# Reshaping an antibody against a bacterial thioredoxin fold protein

The target is a bacterial thioredoxin fold domain-containing protein, possibly a single domain of it.

Target sequence: MQSSDKLIIVKFVAPHCGSCITLKPVLEQLATEYADRLHLVEIDIVEETEMAIELGIRNAPTVVLFKQQQELARIAGLKPKKQYLEMVQQAL

Its binding site joins two stretches of loop and helix, and the binder is an antibody Fv with a heavy chain (HC) and a light chain (LC).

Starting design: VH: QVQLVQSGAEVKKPGASVKVSCKASGYTLTDHFIHWVRQAPGQGLEWIGEFVPKYGVINYNEKFKSKATMTVDTSTNTAYMELSSLRSEDTAVYYCASRNLYYSPAAMQYWGQGTLVTVSS VL: DIQMTQSPSSLSASVGDRVTITCSASSSNVILYWYQQKPGKAPKLLIYDADILQSGVPSRFSGSGSGTDYTFTISSLQPEDIATYYCQQRDDDTITFGQGTKVEIK

In silico complex, binder last:
Amino acid sequence: MQSSDKLIIVKFVAPHCGSCITLKPVLEQLATEYADRLHLVEIDIVEETEMAIELGIRNAPTVVLFKQQQELARIAGLKPKKQYLEMVQQAL
Amino acid sequence: QVQLVQSGAEVKKPGASVKVSCKASGYTLTDHFIHWVRQAPGQGLEWIGEFVPKYGVINYNEKFKSKATMTVDTSTNTAYMELSSLRSEDTAVYYCASRNLYYSPAAMQYWGQGTLVTVSS
Amino acid sequence: DIQMTQSPSSLSASVGDRVTITCSASSSNVILYWYQQKPGKAPKLLIYDADILQSGVPSRFSGSGSGTDYTFTISSLQPEDIATYYCQQRDDDTITFGQGTKVEIK
Repeated sequence: MQSSDKLIIVKFVAPHCGSCITLKPVLEQLATEYADRLHLVEIDIVEETEMAIELGIRNAPTVVLFKQQQELARIAGLKPKKQYLEMVQQAL
Repeated sequence: QVQLVQSGAEVKKPGASVKVSCKASGYTLTDHFIHWVRQAPGQGLEWIGEFVPKYGVINYNEKFKSKATMTVDTSTNTAYMELSSLRSEDTAVYYCASRNLYYSPAAMQYWGQGTLVTVSS
Repeated sequence: DIQMTQSPSSLSASVGDRVTITCSASSSNVILYWYQQKPGKAPKLLIYDADILQSGVPSRFSGSGSGTDYTFTISSLQPEDIATYYCQQRDDDTITFGQGTKVEIK
């Protein structure tokens, strides 16, 4: 897989977020399973407030899937692992 | 090997407070979420809150936010829950439970044996 | 106060019967769990992520569902299955139990 085709999962988090902590191993496992096709980035919405506003990030956690700087999908809130897996699989 | 052992039963009068302990063995509490759950006699399970010692994150059920205080002593590997301003409807068995921070998606996998708190005049 | 709707509240069945318990979640696609609680004991996790059996749980137990509707099944009821069963959801930072289903042998 070429690096230009790599999926980027952006996990938007906030301080003191239990759901963000719960989601962490889910996304890390997916990033490990698809390591040559998937890159995981974590962004703190307090540190990157302007980006969060521009993307319409209303709550933490919010996961946004990008490819070549284009948003393909997003999941707001903590959801079952299957939902993140299906989102990633559909974009590969 | 993994075990949560809770303090013994308590009898309290209305208006008092109680502190229930939950000692973990076989693992370090900083690797887990700690939950507190209560069950009034003949009733269902009711979630009180969760505490993540590693990150200092505490989430209370809104119903219990002014009643319960959760803490952890990492040096003794023991979680605590203090209930204030006790009333008769606080009579229940109180459980601690835990789940691993690093396994996903984790459930309340380990449970203490429960602590009966009785509030009577 | 958000509570999962779990039904029935109680049931009585014969050994060998198929038993079905349902839960309605508060929102779509929550993280859903099933627990067994025997009298005087702490709850025991049976199923996580709606349909994955916890290690050491007999294969007669199963779960299914998605969206808001979830089902727990005992394929062939055994005497040791007398207990109260609870569903539990996680919806972001909110954890909620169903009211429980008491299962008895008739």

Numbering is sequential along each chain. Binder residues carry HC or LC, and all others belong to the target.

One stretch, His16 to Val26, includes hydrophobic Ile21, initially surrounded by HC Phe33, HC Val52, HC Tyr55 and HC Val57. The other, Gly77 to Tyr84, is rich in lysine and mostly meets the LC. Every structure and outcome here is a computational judgment drawn from a modelled interface, with nothing measured.

## HC Tyr55Arg, LC Val30Ala and LC Arg90Leu

How does the starting design take these replacements? The result comes out far behind it in the prediction. Originally HC Tyr55 rests on Ile21, LC Arg90 lies against Leu78, and LC Val30 grazes Pro80. The altered antibody cannot be placed reliably, so its contacts are unknown, and no single replacement can be blamed.

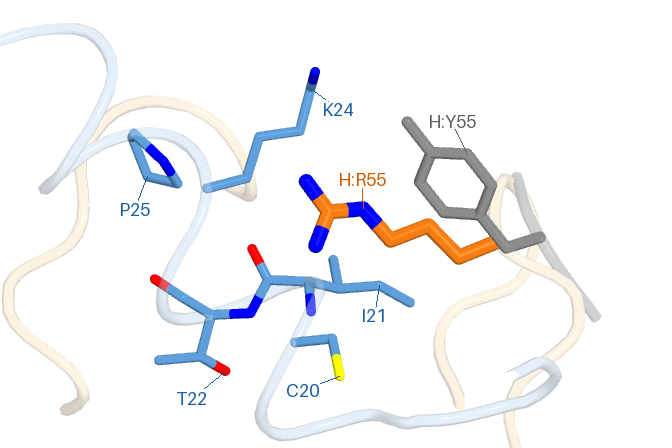
HC Tyr55Arg is overlaid on the earlier pose near Ile21 and Lys24, with the old side chain gray, the new one orange and target residues blue. In every panel, a dashed line is a polar contact in that particular model; the text counts only contacts that most of the models share.

## HC Tyr55Ile and LC Arg90Thr

What about shorter, branched side chains at two of those positions? This design also lands far behind the start, with no dependable predicted placement. The new residues may fail to reach Ile21 and Leu78 as the old ones do, but their effects cannot be separated.

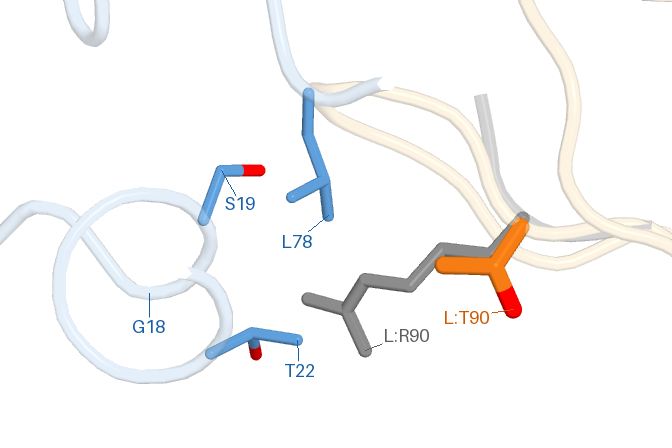
LC Arg90Thr is overlaid on the earlier pose near Ser19, Thr22 and Leu78.

## HC Asn59Tyr

What does an aromatic ring do here in CDR-H2? The prediction puts the design far behind the start. HC Asn59 only brushes Gly18, yet with tyrosine the antibody's position becomes uncertain. The ring plausibly needs more room than this spot offers.

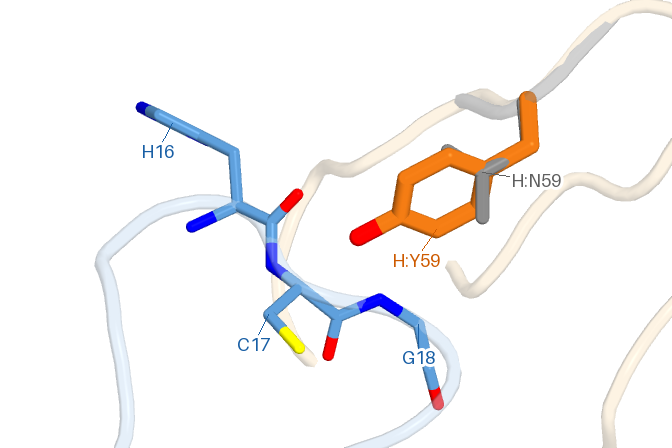
HC Asn59Tyr is overlaid on the earlier pose beside His16, Cys17 and Gly18.

## HC Phe33Pro, HC Tyr102Trp and LC Asp93Glu

How do these replacements in three loops fare together? They come out far behind the start in the prediction. Beforehand, HC Phe33 contacts Ile21, HC Tyr102 skims Pro25, and LC Asp93 hydrogen bonds with Ser19. No trustworthy arrangement emerges afterward. Losing the ring against Ile21, adding bulk near Pro25 or lengthening the acid at Ser19 could each contribute.

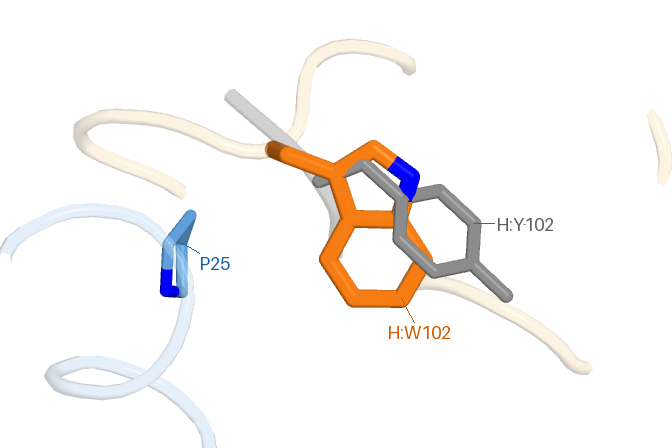
HC Tyr102Trp is overlaid on the earlier pose next to Pro25.

## HC Pro105Glu

What happens when an acid enters CDR-H3? The design comes out ahead of the start in the prediction and becomes the best design so far. Proline hardly reaches Lys81, whereas glutamate forms a salt bridge with it. Neighboring HC Ser104 also settles against Lys81 and gains hydrogen bonds to it and to Gln29. Charge pairing and a less constrained backbone probably both help.

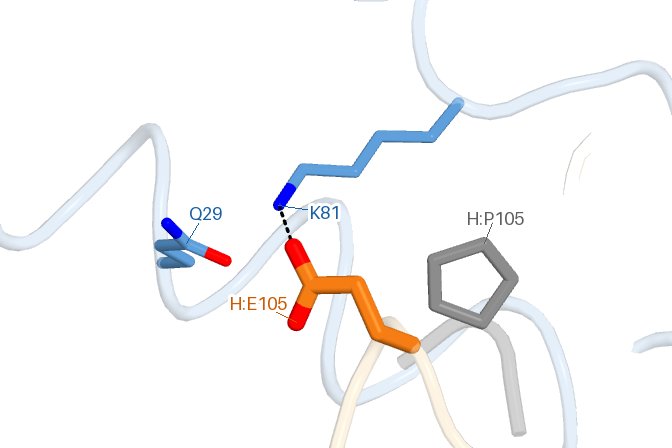
HC Pro105Glu is shown with Gln29 and Lys81.

## HC Tyr55Phe and HC Tyr102Met

What follows from exchanging two tyrosines for nonpolar residues? In the prediction, this falls behind the best design so far. HC Phe55 keeps the Ile21 contact, and HC Met102 remains as marginal to Pro25 as tyrosine. However, HC Ser104 loses its Val26 contact and its hydrogen bonds to Gln29 and Lys81, suggesting an indirect cost through a shift in CDR-H3.

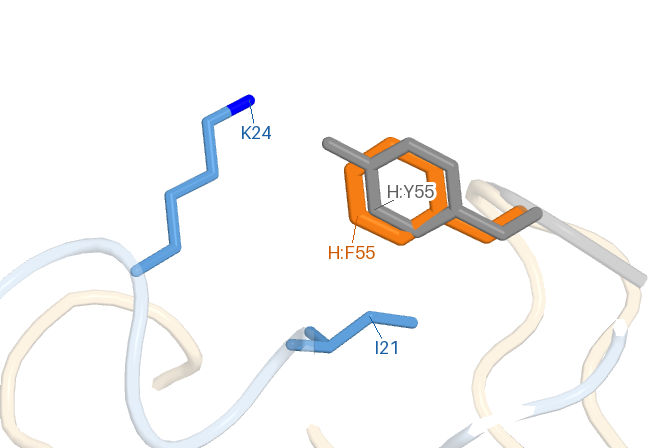
HC Tyr55Phe is shown with Ile21 and Lys24.

## HC Gly56Asp and LC Asn29Asp

How do two aspartates at the rim compare with the best design so far? They come out ahead in the prediction, and both are carried forward. HC position 56 stays in faint contact with His16. LC Asn29 only skirts Lys79, Pro80 and Gln83, while LC Asp29 hydrogen bonds to Gln83. Negative charge should suit this lysine-rich stretch, though neither replacement is tested alone.

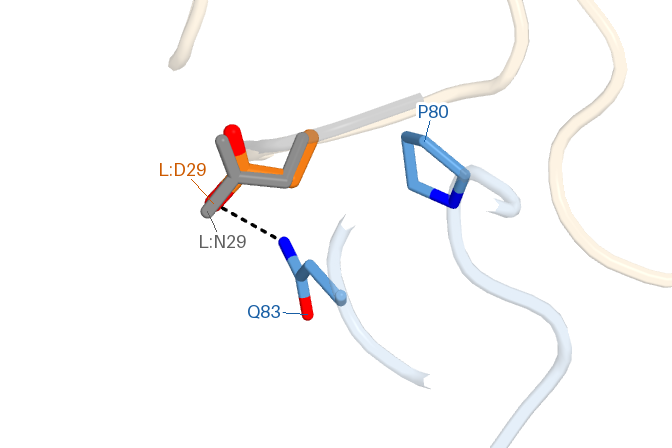
LC Asn29Asp is shown with Pro80 and Gln83.

## HC Ser104Gly

What if this CDR-H3 side chain is removed? The prediction places the result behind the best design so far. Serine lies against Pro25, Val26 and Lys81 and hydrogen bonds to Gln29 and Lys81, whereas glycine merely grazes Thr22, Pro25 and Val26. LC Arg90 also loses its Leu78 contact. These losses probably explain the setback.

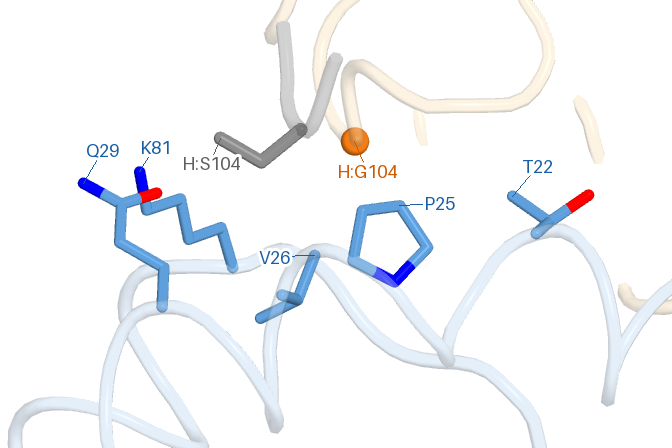
HC Ser104Gly is shown with Pro25, Val26, Gln29 and Lys81.

## HC Leu101Ile, HC Ser104Gly and HC Ala107Gly

How does the same glycine fare alongside two other CDR-H3 replacements? The trio comes out ahead in the prediction, making a new best design so far.

HC Leu101 only brushes Ile21 and Pro25, but isoleucine, branched nearer the backbone, fits against Ile21. HC Gly104 again gives up serine's hydrogen bonds, and HC position 107 has no lasting target contact before or after. HC Glu105 trades its salt bridge for a hydrogen bond to the Lys81 backbone and contact with Val26 and Pro80, while LC Arg90 leaves Leu78.

Since HC Ser104Gly alone falls behind, the gain seems to need one or both companions, perhaps through a reseating of the loop.

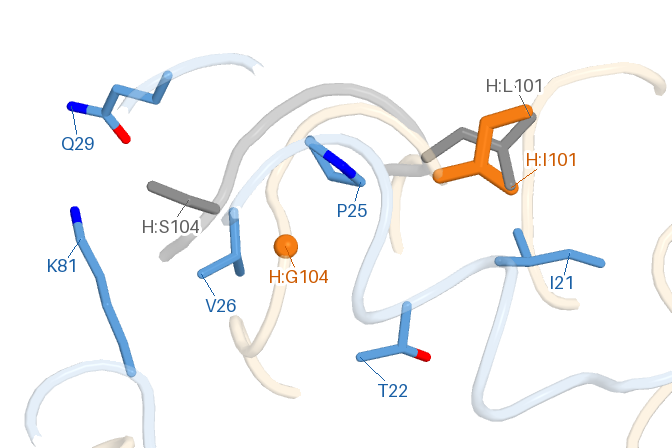
HC Ser104Gly and HC Leu101Ile are shown with Ile21, Pro25, Val26 and Lys81.

## HC Gly104Ala

What does adding a methyl group do? The design comes out behind the best design so far in the prediction. Alanine sits against Val26, which glycine only skims, and LC Arg90 regains Leu78. These added contacts do not explain the outcome; the revised loop may prefer glycine's backbone freedom.

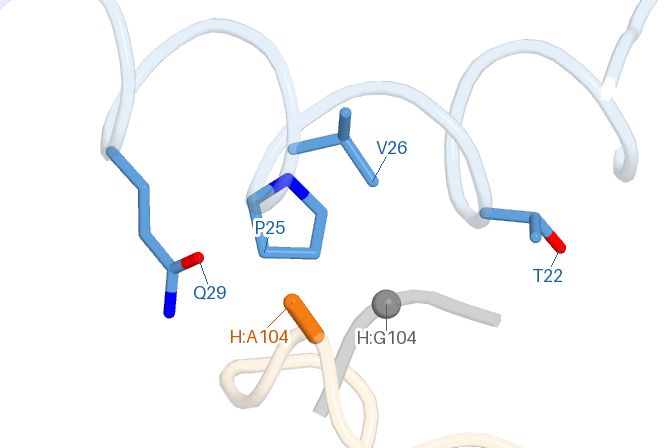
HC Gly104Ala is shown with Thr22, Pro25, Val26 and Gln29.

## LC Asp51Ser

How does a neutral residue compare with this CDR-L2 acid? It leaves the antibody far behind the best design so far in the prediction. LC Asp51 forms a salt bridge with Lys82, and the serine version has no reliable placement. This lone replacement suggests that the charge pair anchors the LC.

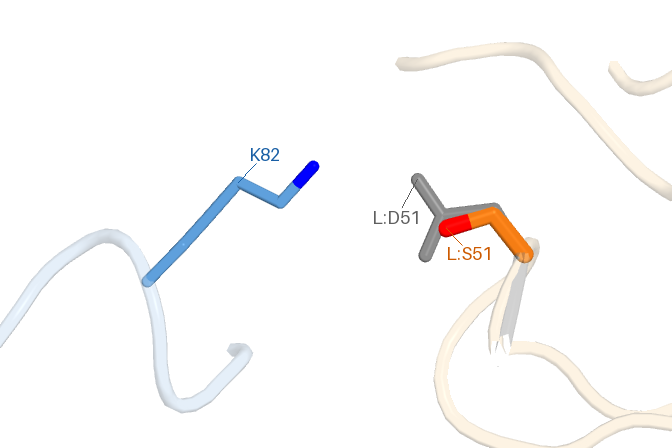
LC Asp51Ser is overlaid on the earlier pose facing Lys82.

## HC Ile101Arg, LC Asp49Tyr and LC Asp93Trp

What comes of three larger side chains? The prediction has them far behind the best design so far. Previously HC Ile101 meets Ile21, LC Asp49 lightly touches Pro80 and Lys81, and LC Asp93 hydrogen bonds with Ser19. The new contacts cannot be assigned. Charge beside hydrophobic Ile21, lost acids or crowding at Ser19 might each be responsible.

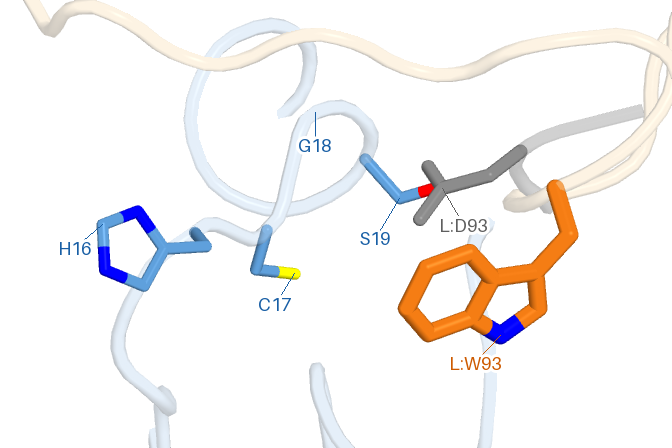
LC Asp93Trp is overlaid on the earlier pose near His16, Cys17, Gly18 and Ser19.

## HC Gly104Trp

And tryptophan in place of this CDR-H3 glycine? It comes out far behind the best design so far in the prediction. Where glycine makes only glancing contact, the ring presses on Val26 and Lys81, while HC Glu105 loses Val26 and Pro80. The bulk appears to displace a useful neighbor.

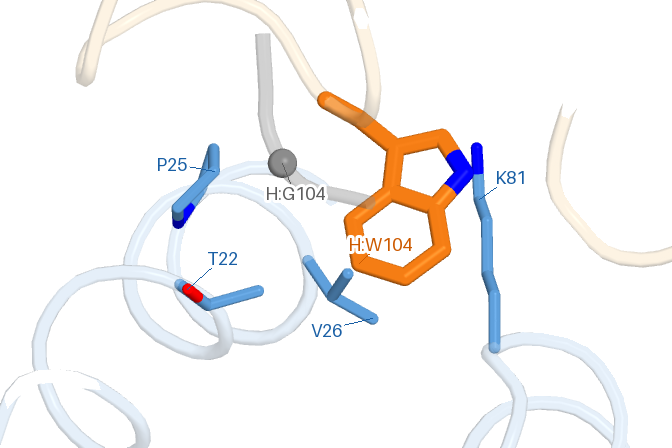
HC Gly104Trp is shown with Thr22, Pro25, Val26 and Lys81.

## HC Glu105Pro

What if the original proline returns? The reversal drops behind the best design so far in the prediction. Glutamate contacts Val26, Pro80 and Lys81 and hydrogen bonds to the Lys81 backbone, while proline scarcely reaches Thr22 and Val26. Glutamate's length and polar tip thus seem useful even without the salt bridge.

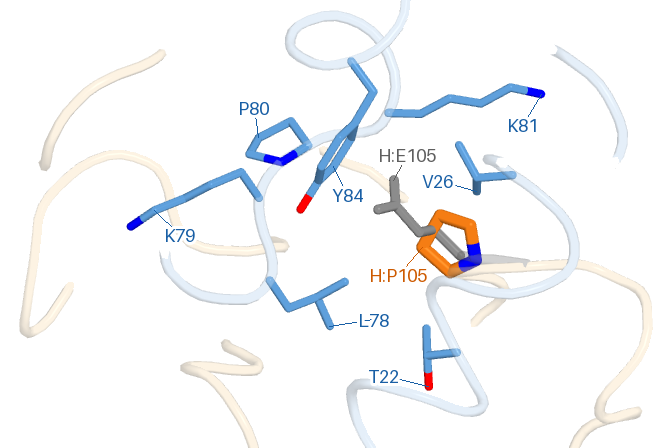
HC Glu105Pro is shown with Thr22, Val26, Pro80 and Lys81.

## LC Asp49Lys

What does reversing a CDR-L2 charge do? Predicted binding falls far behind that of the best design so far. LC Asp49 only grazes Pro80 and Lys81, yet lysine leaves the antibody without a convincing placement. Repulsion from Lys81 and Lys82 is a plausible cause, since charges act beyond direct contact.

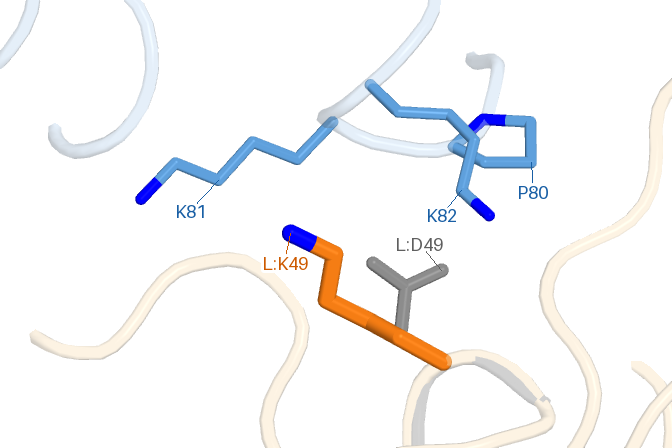
LC Asp49Lys is overlaid on the earlier pose near Pro80, Lys81 and Lys82.

## HC Tyr55Ala, HC Tyr102Arg and LC Asp29Ala

Where does replacing two rings and an acid lead? The result comes out about level with the best design so far in the prediction and is not adopted. The antibody sits differently, however. HC position 55 moves from Ile21 to the target's Glu50 and Ile53. HC position 102, formerly skimming Pro25, meets Pro15 and forms a backbone-to-backbone hydrogen bond with His16. LC Asp29 by now only brushes Lys79, Pro80 and Gln83, and alanine there makes no lasting contact. Similar outcomes can therefore hide different interfaces.

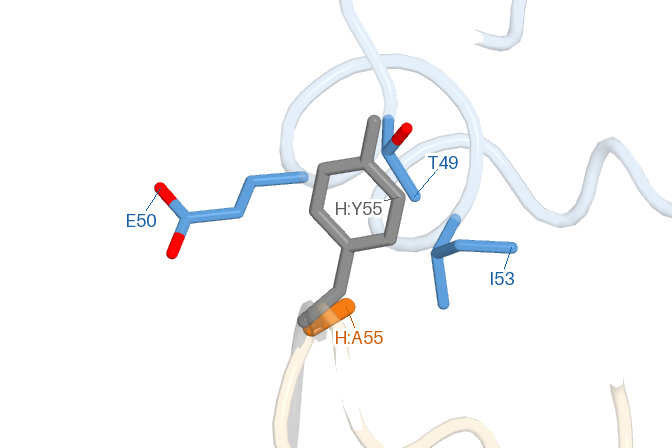
HC Tyr55Ala is shown near the target's Thr49, Glu50 and Ile53, with the old binder overlaid on the new pose.

## The resulting antibody

The overall best design carries HC Gly56Asp, HC Leu101Ile, HC Ser104Gly, HC Pro105Glu, HC Ala107Gly and LC Asn29Asp. It comes out far ahead of the start in the prediction, with moderate confidence in its modelled interface.

Final sequence: VH: QVQLVQSGAEVKKPGASVKVSCKASGYTLTDHFIHWVRQAPGQGLEWIGEFVPKYDVINYNEKFKSKATMTVDTSTNTAYMELSSLRSEDTAVYYCASRNIYYGEAGMQYWGQGTLVTVSS VL: DIQMTQSPSSLSASVGDRVTITCSASSSDVILYWYQQKPGKAPKLLIYDADILQSGVPSRFSGSGSGTDYTFTISSLQPEDIATYYCQQRDDDTITFGQGTKVEIK

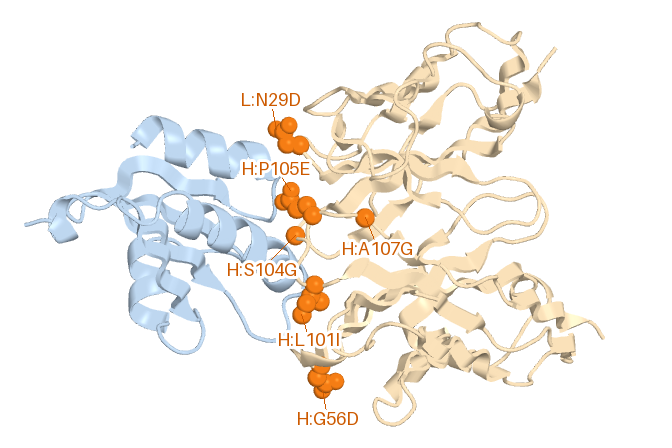
The whole final complex shows the target in pale blue, the binder in pale orange and side chains that differ from the start as orange spheres.

## What this target wants from a binder

The predictions favor a hydrophobic cup around Ile21, built from HC Phe33, HC Val52, HC Tyr55, HC Val57 and HC Ile101. Polar partners lie beside it: HC Arg99 hydrogen bonds to Thr22, and LC Asp92 and LC Asp93 to Ser19. LC Ile31 covers Leu78 to Pro80. These roles rest on modelled contacts, as none of these positions is changed alone.

Facing the lysines, single replacements give firmer evidence. The predictions favor acids: LC Asp51 at Lys82, HC Glu105 at Lys81 and LC Asp49 nearby. At HC position 104 the preference depends on context, with serine ahead of glycine in the earlier loop and glycine ahead of alanine and tryptophan in the revised one.

The predictions disfavor large rings at HC positions 59 and 104, proline at HC position 105, positive charge at LC position 49 and loss of the acid that pairs with Lys82.